# Designing a minibinder against stress response protein SCP2

The target is stress response protein SCP2 from Geodermatophilus, or possibly one domain of it.

Target sequence: MTTLVRGANAPLRTASSPAPAQVRVELAWRGSGAPAALVAVACDGRGRALSPAHQVTWTCPTPTASGERFELLVDLATTPDDVVSVAFALEVSGPSVRSLVGLTATVRTGSTGEPLVAYPVEDLPDAPSVLVTEVYRRSGEWKVRAVGQGVSQGRIEFFRSVGLSG

Starting minibinder: MALTETTPAGVRLTLEFDEPDEGIAVELIVPIGGEGKSVRLSSDLSSAERRRRFRELIRSVPGVTSLADLSLRLRFERPRR

Co-folded model of the target and the binder:
């Protein structure tokens, strides 16, 4: 398993393993119970959403005090060629994503759950939303990028950055 | 479209996506044992059918207290013609 710092990237395979047909992307934290939403957007080679339909938002307005996680499974082997990346962002209804204590993105194989890459987001930005990570392909290879960039105007700014009006 | 449902434990889940010409095939997974329950919510289904399936699955998870008990599978598909 490779551990990333902000700005780094890694392939979603090793020299001894085939590229997985499916990966699990987990975003997990231990903070207080501020409501949170995950937004995933599928984007083209210019970093823009393929359409308004290429987004998913998953919210939990009643989080627990023990923490939360979102887990998404992405079928890499069947992803159409025009989907070049999938961006994963979190938004909290509180004042800042700094409430997401210990926020870590972990990518595992879909078949066994074997960990491939982890990105602990240690210096959380003082913003209502954070673009955590991107799963993307380059030169026929799937990779993951540690982003960790705050979105100071929240979800609206993130949507605008990928060409959505929402 | 937004699909919102409350589990028996009071967890409110909202899944949002649009229905235009293509989209994301969504399978909601409850990982119980190695064979969790799942439902396909693909864009080729009507809004009413997707809402019905979402409700049925969500109501079948009586112990859910957080999103940690659920997973969401995304497949990028085009609607059949």
């Amino acid at each position: 398993m490779t551990t990333l710092v902000r700005g780094a990237n890694a392939p979603l395979r090793t020299a001894s393993s085939p590229a997985p047909a499916q990966v699990r992307v987990e975003l997990a934290w231990r903070g207080s119970g501020a409501p949170a939403a995950l937004v995933a957007v599928a984007c083209d080679g210019r970093g823009r959403a393929l359409s308004p339909a290429h987004q998913v938002t998953w919210t939990c307005p009643t989080p627990t005090a023990s923490g939360e996680r979102f887990e998404l499974l992405v079928d890499l082997a069947t992803t159409p060629d025009d989907v070049v990346s999938v961006a994963f962002a979190l938004e909290v209804s509180g004042p800042s994503v700094r409430s997401l204590v210990g926020l870590t993105a972990t990518v595992r194989t879909g078949s066994t759950g074997e960990p491939l890459v982890a990105y602990p987001v240690e210096d959380l930005p003082d913003a209502p939303s954070v673009l955590v990570t991107e799963v993307y392909r380059r030169s026929g290879e799937w990779k993951v990028r540690a982003v960790g960039q705050g979105v100071s105007q929240g979800r609206i700014e993130f949507f605008r950055s990928v060409g959505l009006s929402g | 479209m937004a699909l919102t449902e409350t589990t028996p434990a009071g967890v409110r889940l909202t899944l949002e996506f649009d229905e235009p010409d293509e989209g994301i095939a969504v399978e909601l997974i409850v990982p119980i044992g190695g064979e969790g329950k799942s439902v396909r919510l693909s864009s080729d289904l009507s809004s009413a059918e997707r809402r019905r399936r979402f409700r049925e699955l969500i109501r079948s998870v009586p112990g859910v207290t957080s999103l940690a008990d659920l997973s969401l599978r995304l497949r990028f598909e085009r609607p059949r013609r």

All structures and outcomes here are computed by a structural model, so the effects are likely but have not been confirmed by experiment.

## Around target Trp58

Problem: The starting design is the initial reference. How does a candidate with the loop replacement L67N compare?

Solution: Predicted binding is improved, and this candidate becomes the reference. Binder Leu67 packs against target Trp58, Cys60 and Phe70. Asn67 trades Phe70 for packing on target Glu68 and keeps the backbone hydrogen bond to that residue. A small amide may suit this partly polar spot, although contacts also shift elsewhere, including a new backbone hydrogen bond from binder Ile24 to target Ala53.

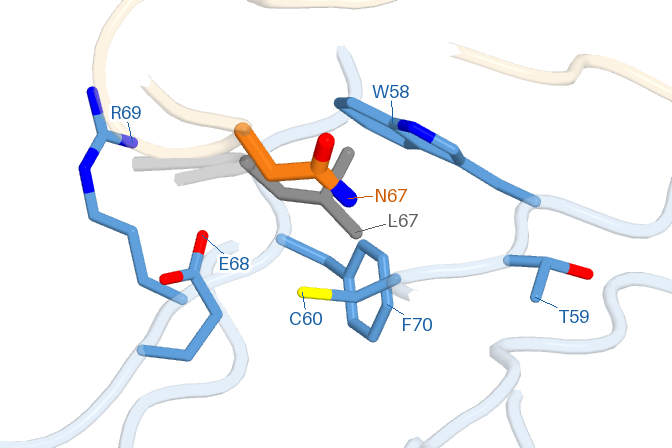
L67N near target Trp58, Cys60, Glu68 and Phe70, with the old side chain gray, the new one orange and target residues blue. In every panel, a dashed line is a polar contact in that particular model; the description keeps to bonds found in a majority of the models.

Problem: What happens with L15I in strand 2 and L72E in strand 5?

Solution: The candidate ranks far worse and is dropped. Both binder leucines pack on target Trp58, and Leu72 also forms backbone hydrogen bonds with target Glu71 and Leu73. After the replacements, the model cannot place the binder reliably. Burying a charge beside tryptophan is a plausible cause, but the branched Ile15 may contribute.

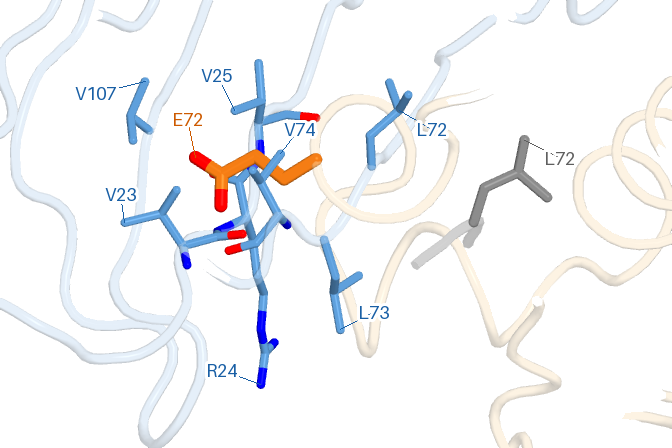
L72E overlaid on the earlier pose, near target Leu72, Leu73 and Val74.

Problem: How does the binder fare with L70E in strand 5 plus E22S and R78L in loops?

Solution: Predicted binding is greatly reduced, no convincing complex emerges, and the reference stays. Binder Glu22 only grazes the target, but Leu70 rests on target Trp58, while Arg78 packs on target Pro80 and forms a salt bridge with Asp82. Losing either the hydrophobic contact or the charge pair could explain the result.

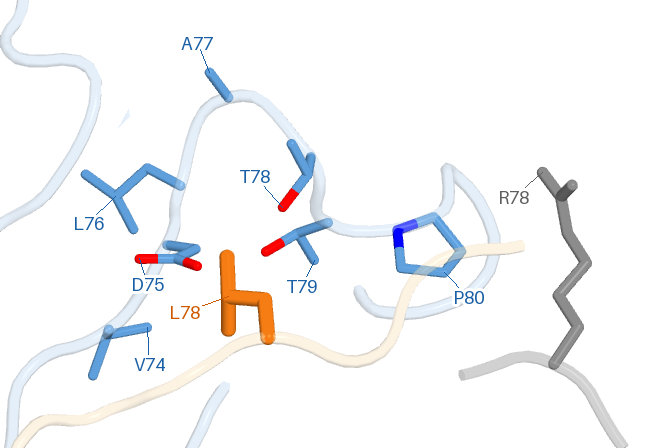
R78L overlaid on the earlier pose, near target Thr78, Thr79 and Pro80.

Problem: What does L72M do on its own?

Solution: It is predicted to be about neutral and is not adopted. Like leucine, binder Met72 packs on target Trp58 and keeps the backbone pairing with Glu71 and Leu73. Backbone hydrogen bonds at binder Ile24 and Asn67 disappear, while Pro79 gains contact with target Leu50. The position seems to accept another nonpolar side chain of similar size.

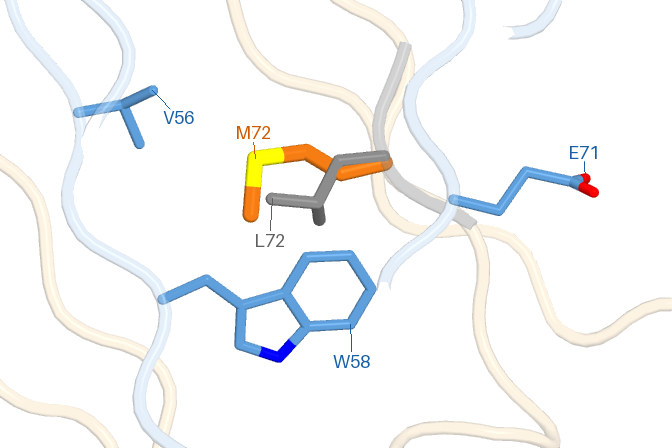
L72M beside target Val56, Trp58 and Glu71.

## Strand 5 and the loop before it

Problem: How does a candidate combining S66Y in the loop with F76S in strand 5 rank?

Solution: It is far inferior by the score and is discarded. Binder Ser66 hardly meets the target, whereas Phe76 sits against target Ala42, Val74, Val83 and Val86. The candidate has no dependable bound position. Serine probably leaves this hydrophobic patch unfilled, though the bulk of Tyr66 cannot be ruled out.

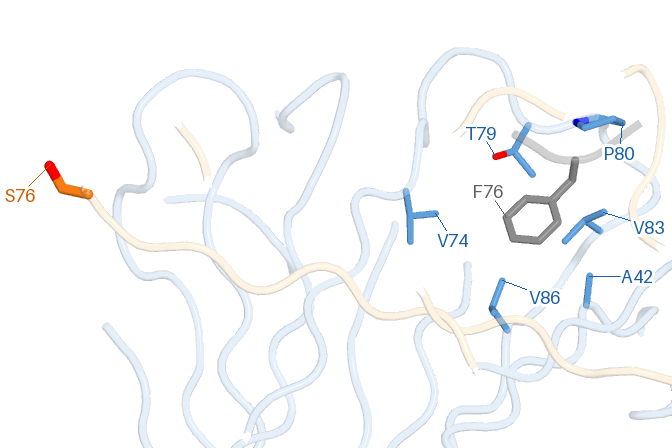
F76S overlaid on the earlier pose, near target Ala42, Val74, Val83 and Val86.

Problem: What is the effect of L70K alone?

Solution: This replacement is predicted to weaken binding severely, so Leu70 stays. Leucine packs on target Trp58, but with lysine the model finds no trustworthy arrangement. Because nothing else changes, position 70 clearly matters. Both charges have now fared badly here, suggesting that the tryptophan needs a nonpolar partner.

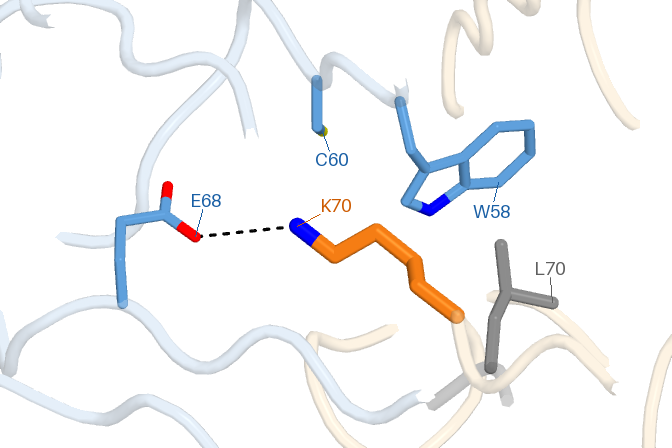
L70K near target Trp58, Cys60 and Glu68.

Problem: What follows from S66Q and A68L, on either side of binder Asn67?

Solution: The pair is predicted to be strongly deleterious and is not kept. Binder Ser66 lightly brushes target Thr64 and Glu68, and Ala68 holds target Arg69 through packing and a backbone hydrogen bond. Neither new residue keeps a stable contact, and binder Asn67 loses its hold on target Trp58 and Glu68. Larger side chains may dislodge the loop, though either could be responsible.

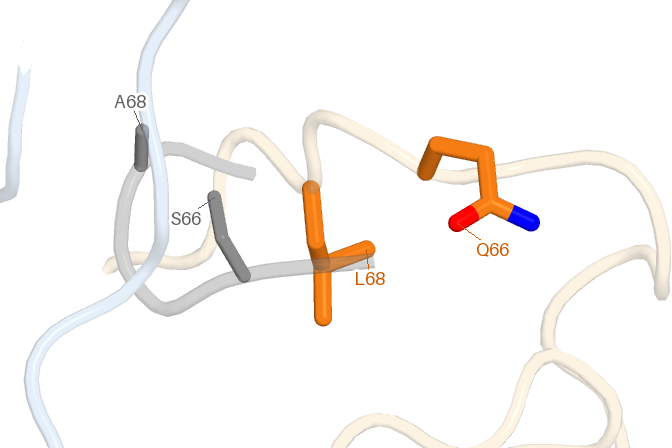
A68L and S66Q, with the old binder overlaid on the new pose and no target residue near enough to show.

Problem: How do R73Q and F76Y, both in strand 5, affect the design?

Solution: The candidate ranks worse, leaving the reference in place. Binder Gln73 retains arginine's packing on target Leu73 and adds a hydrogen bond to Asp75. Binder Tyr76 still reaches target Ala42 and Val86 but loses Val74 and Val83, and binder Ile24 loses its backbone bond to target Ala53. A hydroxyl may fit poorly among valines, although removing the positive charge near Asp75 could also matter.

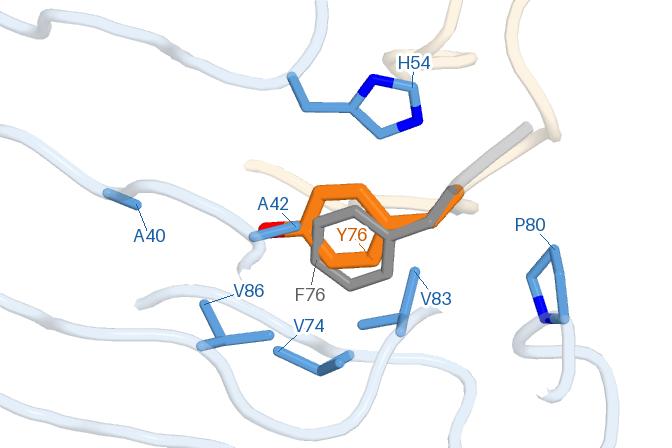
F76Y among target Ala42, Val74, Val83 and Val86.

## Around target Val56, and away from the interface

Problem: What comes of R12A in strand 2 together with I24L and P31R in strand 3?

Solution: The candidate is superior by the score, and all three replacements enter the reference. Binder Ala12 packs on target Pro61, which Arg12 only skims in the previous reference. Leu24 keeps just target Val56, giving up isoleucine's contacts with Ala53, His54 and Gln55. Arg31, replacing a proline with no lasting contact, approaches the like charge of target Arg24.

Elsewhere, binder Leu72 gains target Val56, and Asn67 exchanges its backbone bond to target Glu68 for a hydrogen bond to the Arg69 backbone. These mixed changes do not clearly explain the gain or single out one replacement.

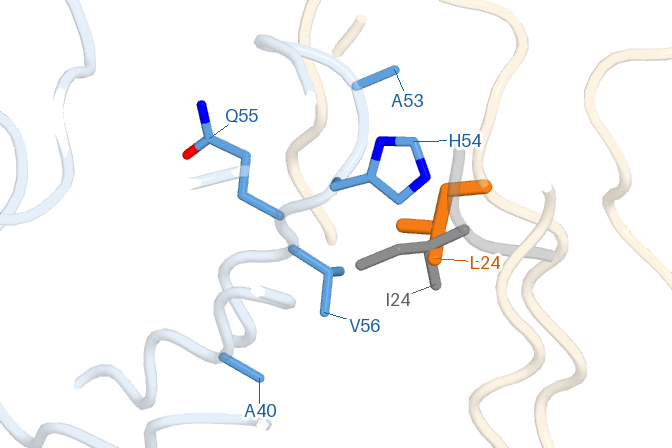
I24L near target Ala53, His54, Gln55 and Val56.

Problem: How does the binder respond to L13M in strand 2 with L70T and L74A in strand 5?

Solution: Predicted binding is sharply reduced, the binder's placement becomes uncertain, and the candidate is set aside. Binder Leu13 is peripheral, but Leu70 covers target Trp58, and Leu74 packs on target Val56 and Leu72 while pairing with the backbone of Leu73 and Asp75. Shortening both probably strips away hydrophobic packing, though their separate effects are unknown.

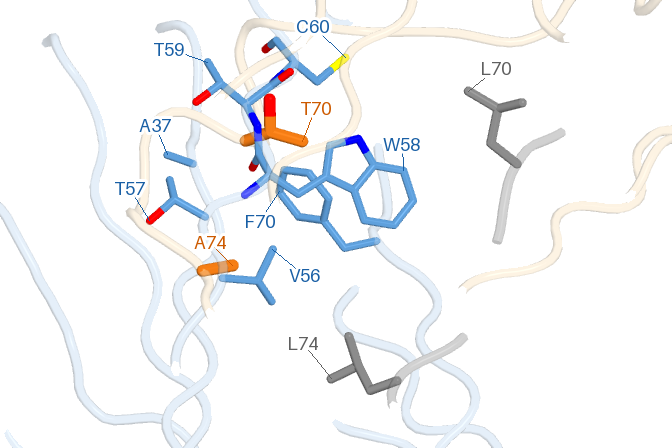
L74A and L70T overlaid on the earlier pose, near target Val56, Trp58 and Phe70.

Problem: What results from A25D in strand 3 and L57F in the helix?

Solution: Together they are predicted to strengthen binding, and both join the reference. Neither position contacts the target consistently, before or after. Yet binder Glu16 gains packing on target Thr57, Gly23 gains a backbone hydrogen bond to target His54, and binder Leu72 meets target Leu72. The benefit may come indirectly from an adjustment of the binder's fold.

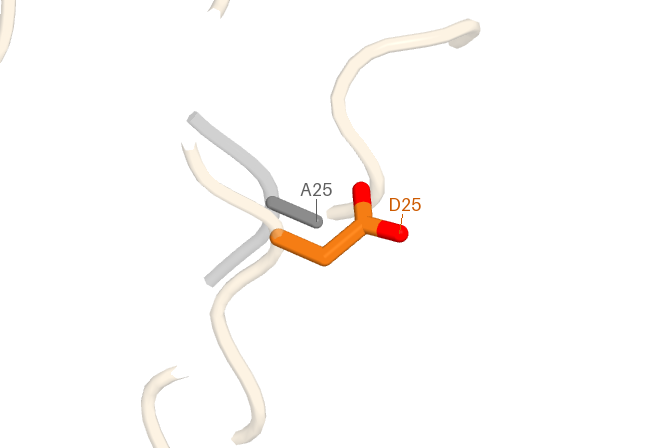
A25D, with no target residue near enough to show.

Problem: What does S47D, also in the helix, do?

Solution: Predicted binding is essentially unchanged, and Ser47 is retained. Neither serine nor aspartate has a persistent target contact, so the added charge presumably has no partner to attract or repel.

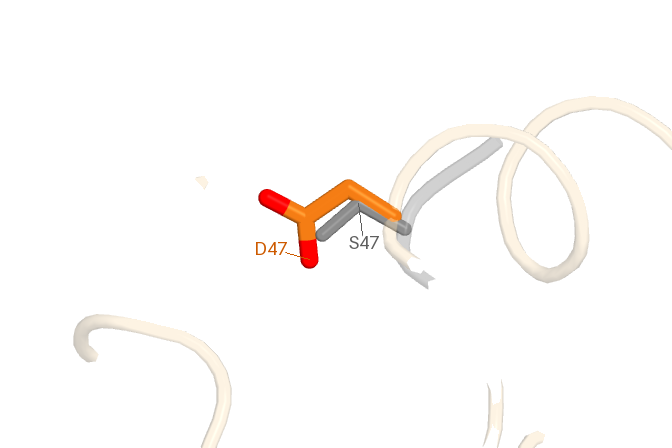
S47D, with no target residue near enough to show.

## Strand 2 and the loop after it

Problem: How does a candidate with E16K in strand 2, L24F in strand 3 and R73K in strand 5 compare?

Solution: It ranks far worse and is not carried forward. Binder Lys16 keeps the backbone pairing with target Thr57 but loses glutamate's packing there and its salt bridge to target Arg155. Lys73 preserves arginine's packing on target Leu73 and salt bridge to Asp75. Phe24 reaches beyond target Val56 to Ala42, His54 and Gln55, while binder Gly23 loses its bond to His54. Charge reversal near Arg155 and crowding by Phe24 are both plausible causes; extra contacts need not mean a better fit.

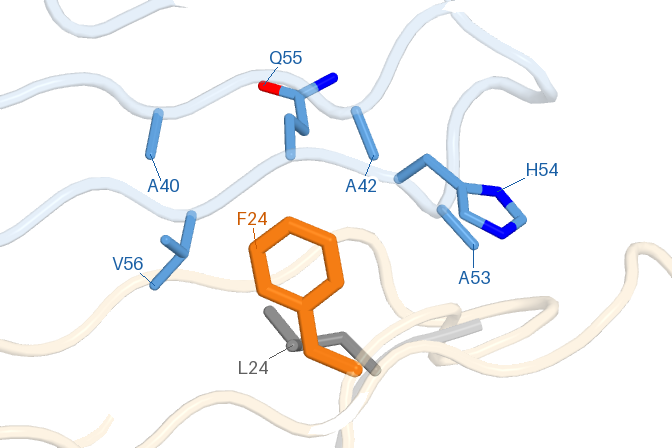
L24F near target Ala42, His54, Gln55 and Val56.

Problem: What happens with D18W in the loop and R73E in strand 5?

Solution: The combination is predicted to be highly deleterious and is dropped, with the model unable to settle on a complex. Binder Asp18 lies against target Pro52 and Ala53, where tryptophan may be too large. Glu73 puts a negative charge where arginine pairs with target Asp75, probably turning attraction into repulsion. Either could account for the loss.

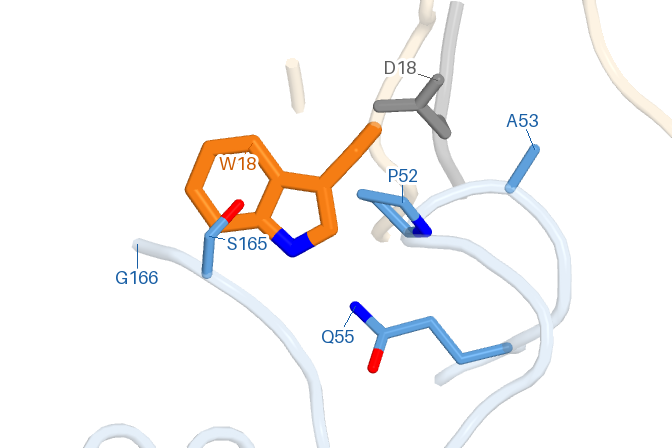
D18W overlaid on the earlier pose, near target Pro52, Ala53 and Gln55.

Problem: What is the outcome of E16S in strand 2 with G23L in the loop?

Solution: The candidate is inferior by the score, so the reference stands. Binder Ser16 keeps the backbone pairing with target Thr57 but loses the packing and the Arg155 salt bridge. Leu23 packs on target Ala53 and His54 in place of glycine's backbone bond to His54. Both candidates lacking Glu16 lose these same two polar links, which suggests they matter, though neither is tested alone.

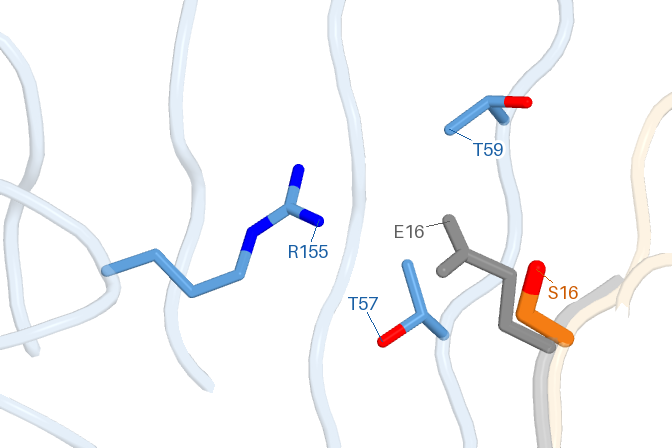
E16S near target Thr57, Thr59 and Arg155.

## What the target asks of a binder

The best design carries R12A, I24L, A25D, P31R, L57F and L67N. It ranks far better than the start, and its interface is predicted with confidence.

Final sequence: MALTETTPAGVALTLEFDEPDEGLDVELIVRIGGEGKSVRLSSDLSSAERRRRFREFIRSVPGVTSNADLSLRLRFERPRR

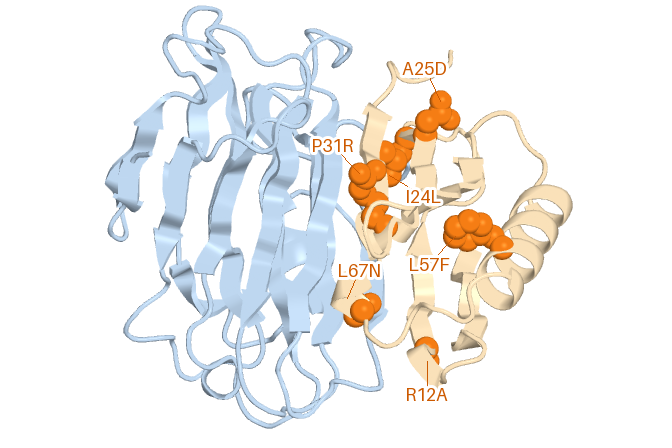
The final complex, with the target pale blue, the binder pale orange and side chains that differ from the start as orange spheres.

The predictions favor a binder that pairs with two target strands through backbone hydrogen bonds: binder Thr14 and Glu16 with target Thr59 and Thr57, and binder Leu72 and Leu74 with target Glu71, Leu73 and Asp75. Nonpolar side chains fill the space between. Binder Leu15, Leu70 and Leu72 cover target Trp58, with methionine tolerated at 72. Binder Leu24 and Leu74 meet target Val56, and Phe76 lies against target Ala42 and Val86.

Around this core, the favored binder has asparagine at 67, small residues at 23, 66 and 68, and complementary charges: Glu16 for target Arg155, Arg73 for target Asp75, and Arg78 for target Asp82.

The predictions disfavor charges against target Trp58, shorter or more polar residues at binder positions 70, 74 and 76, reversed charges at 16 and 73, and added bulk at 18, 23, 24, 66 and 68. Of these cautions, only lysine at 70 is tested in isolation; the rest are inferred from combined replacements.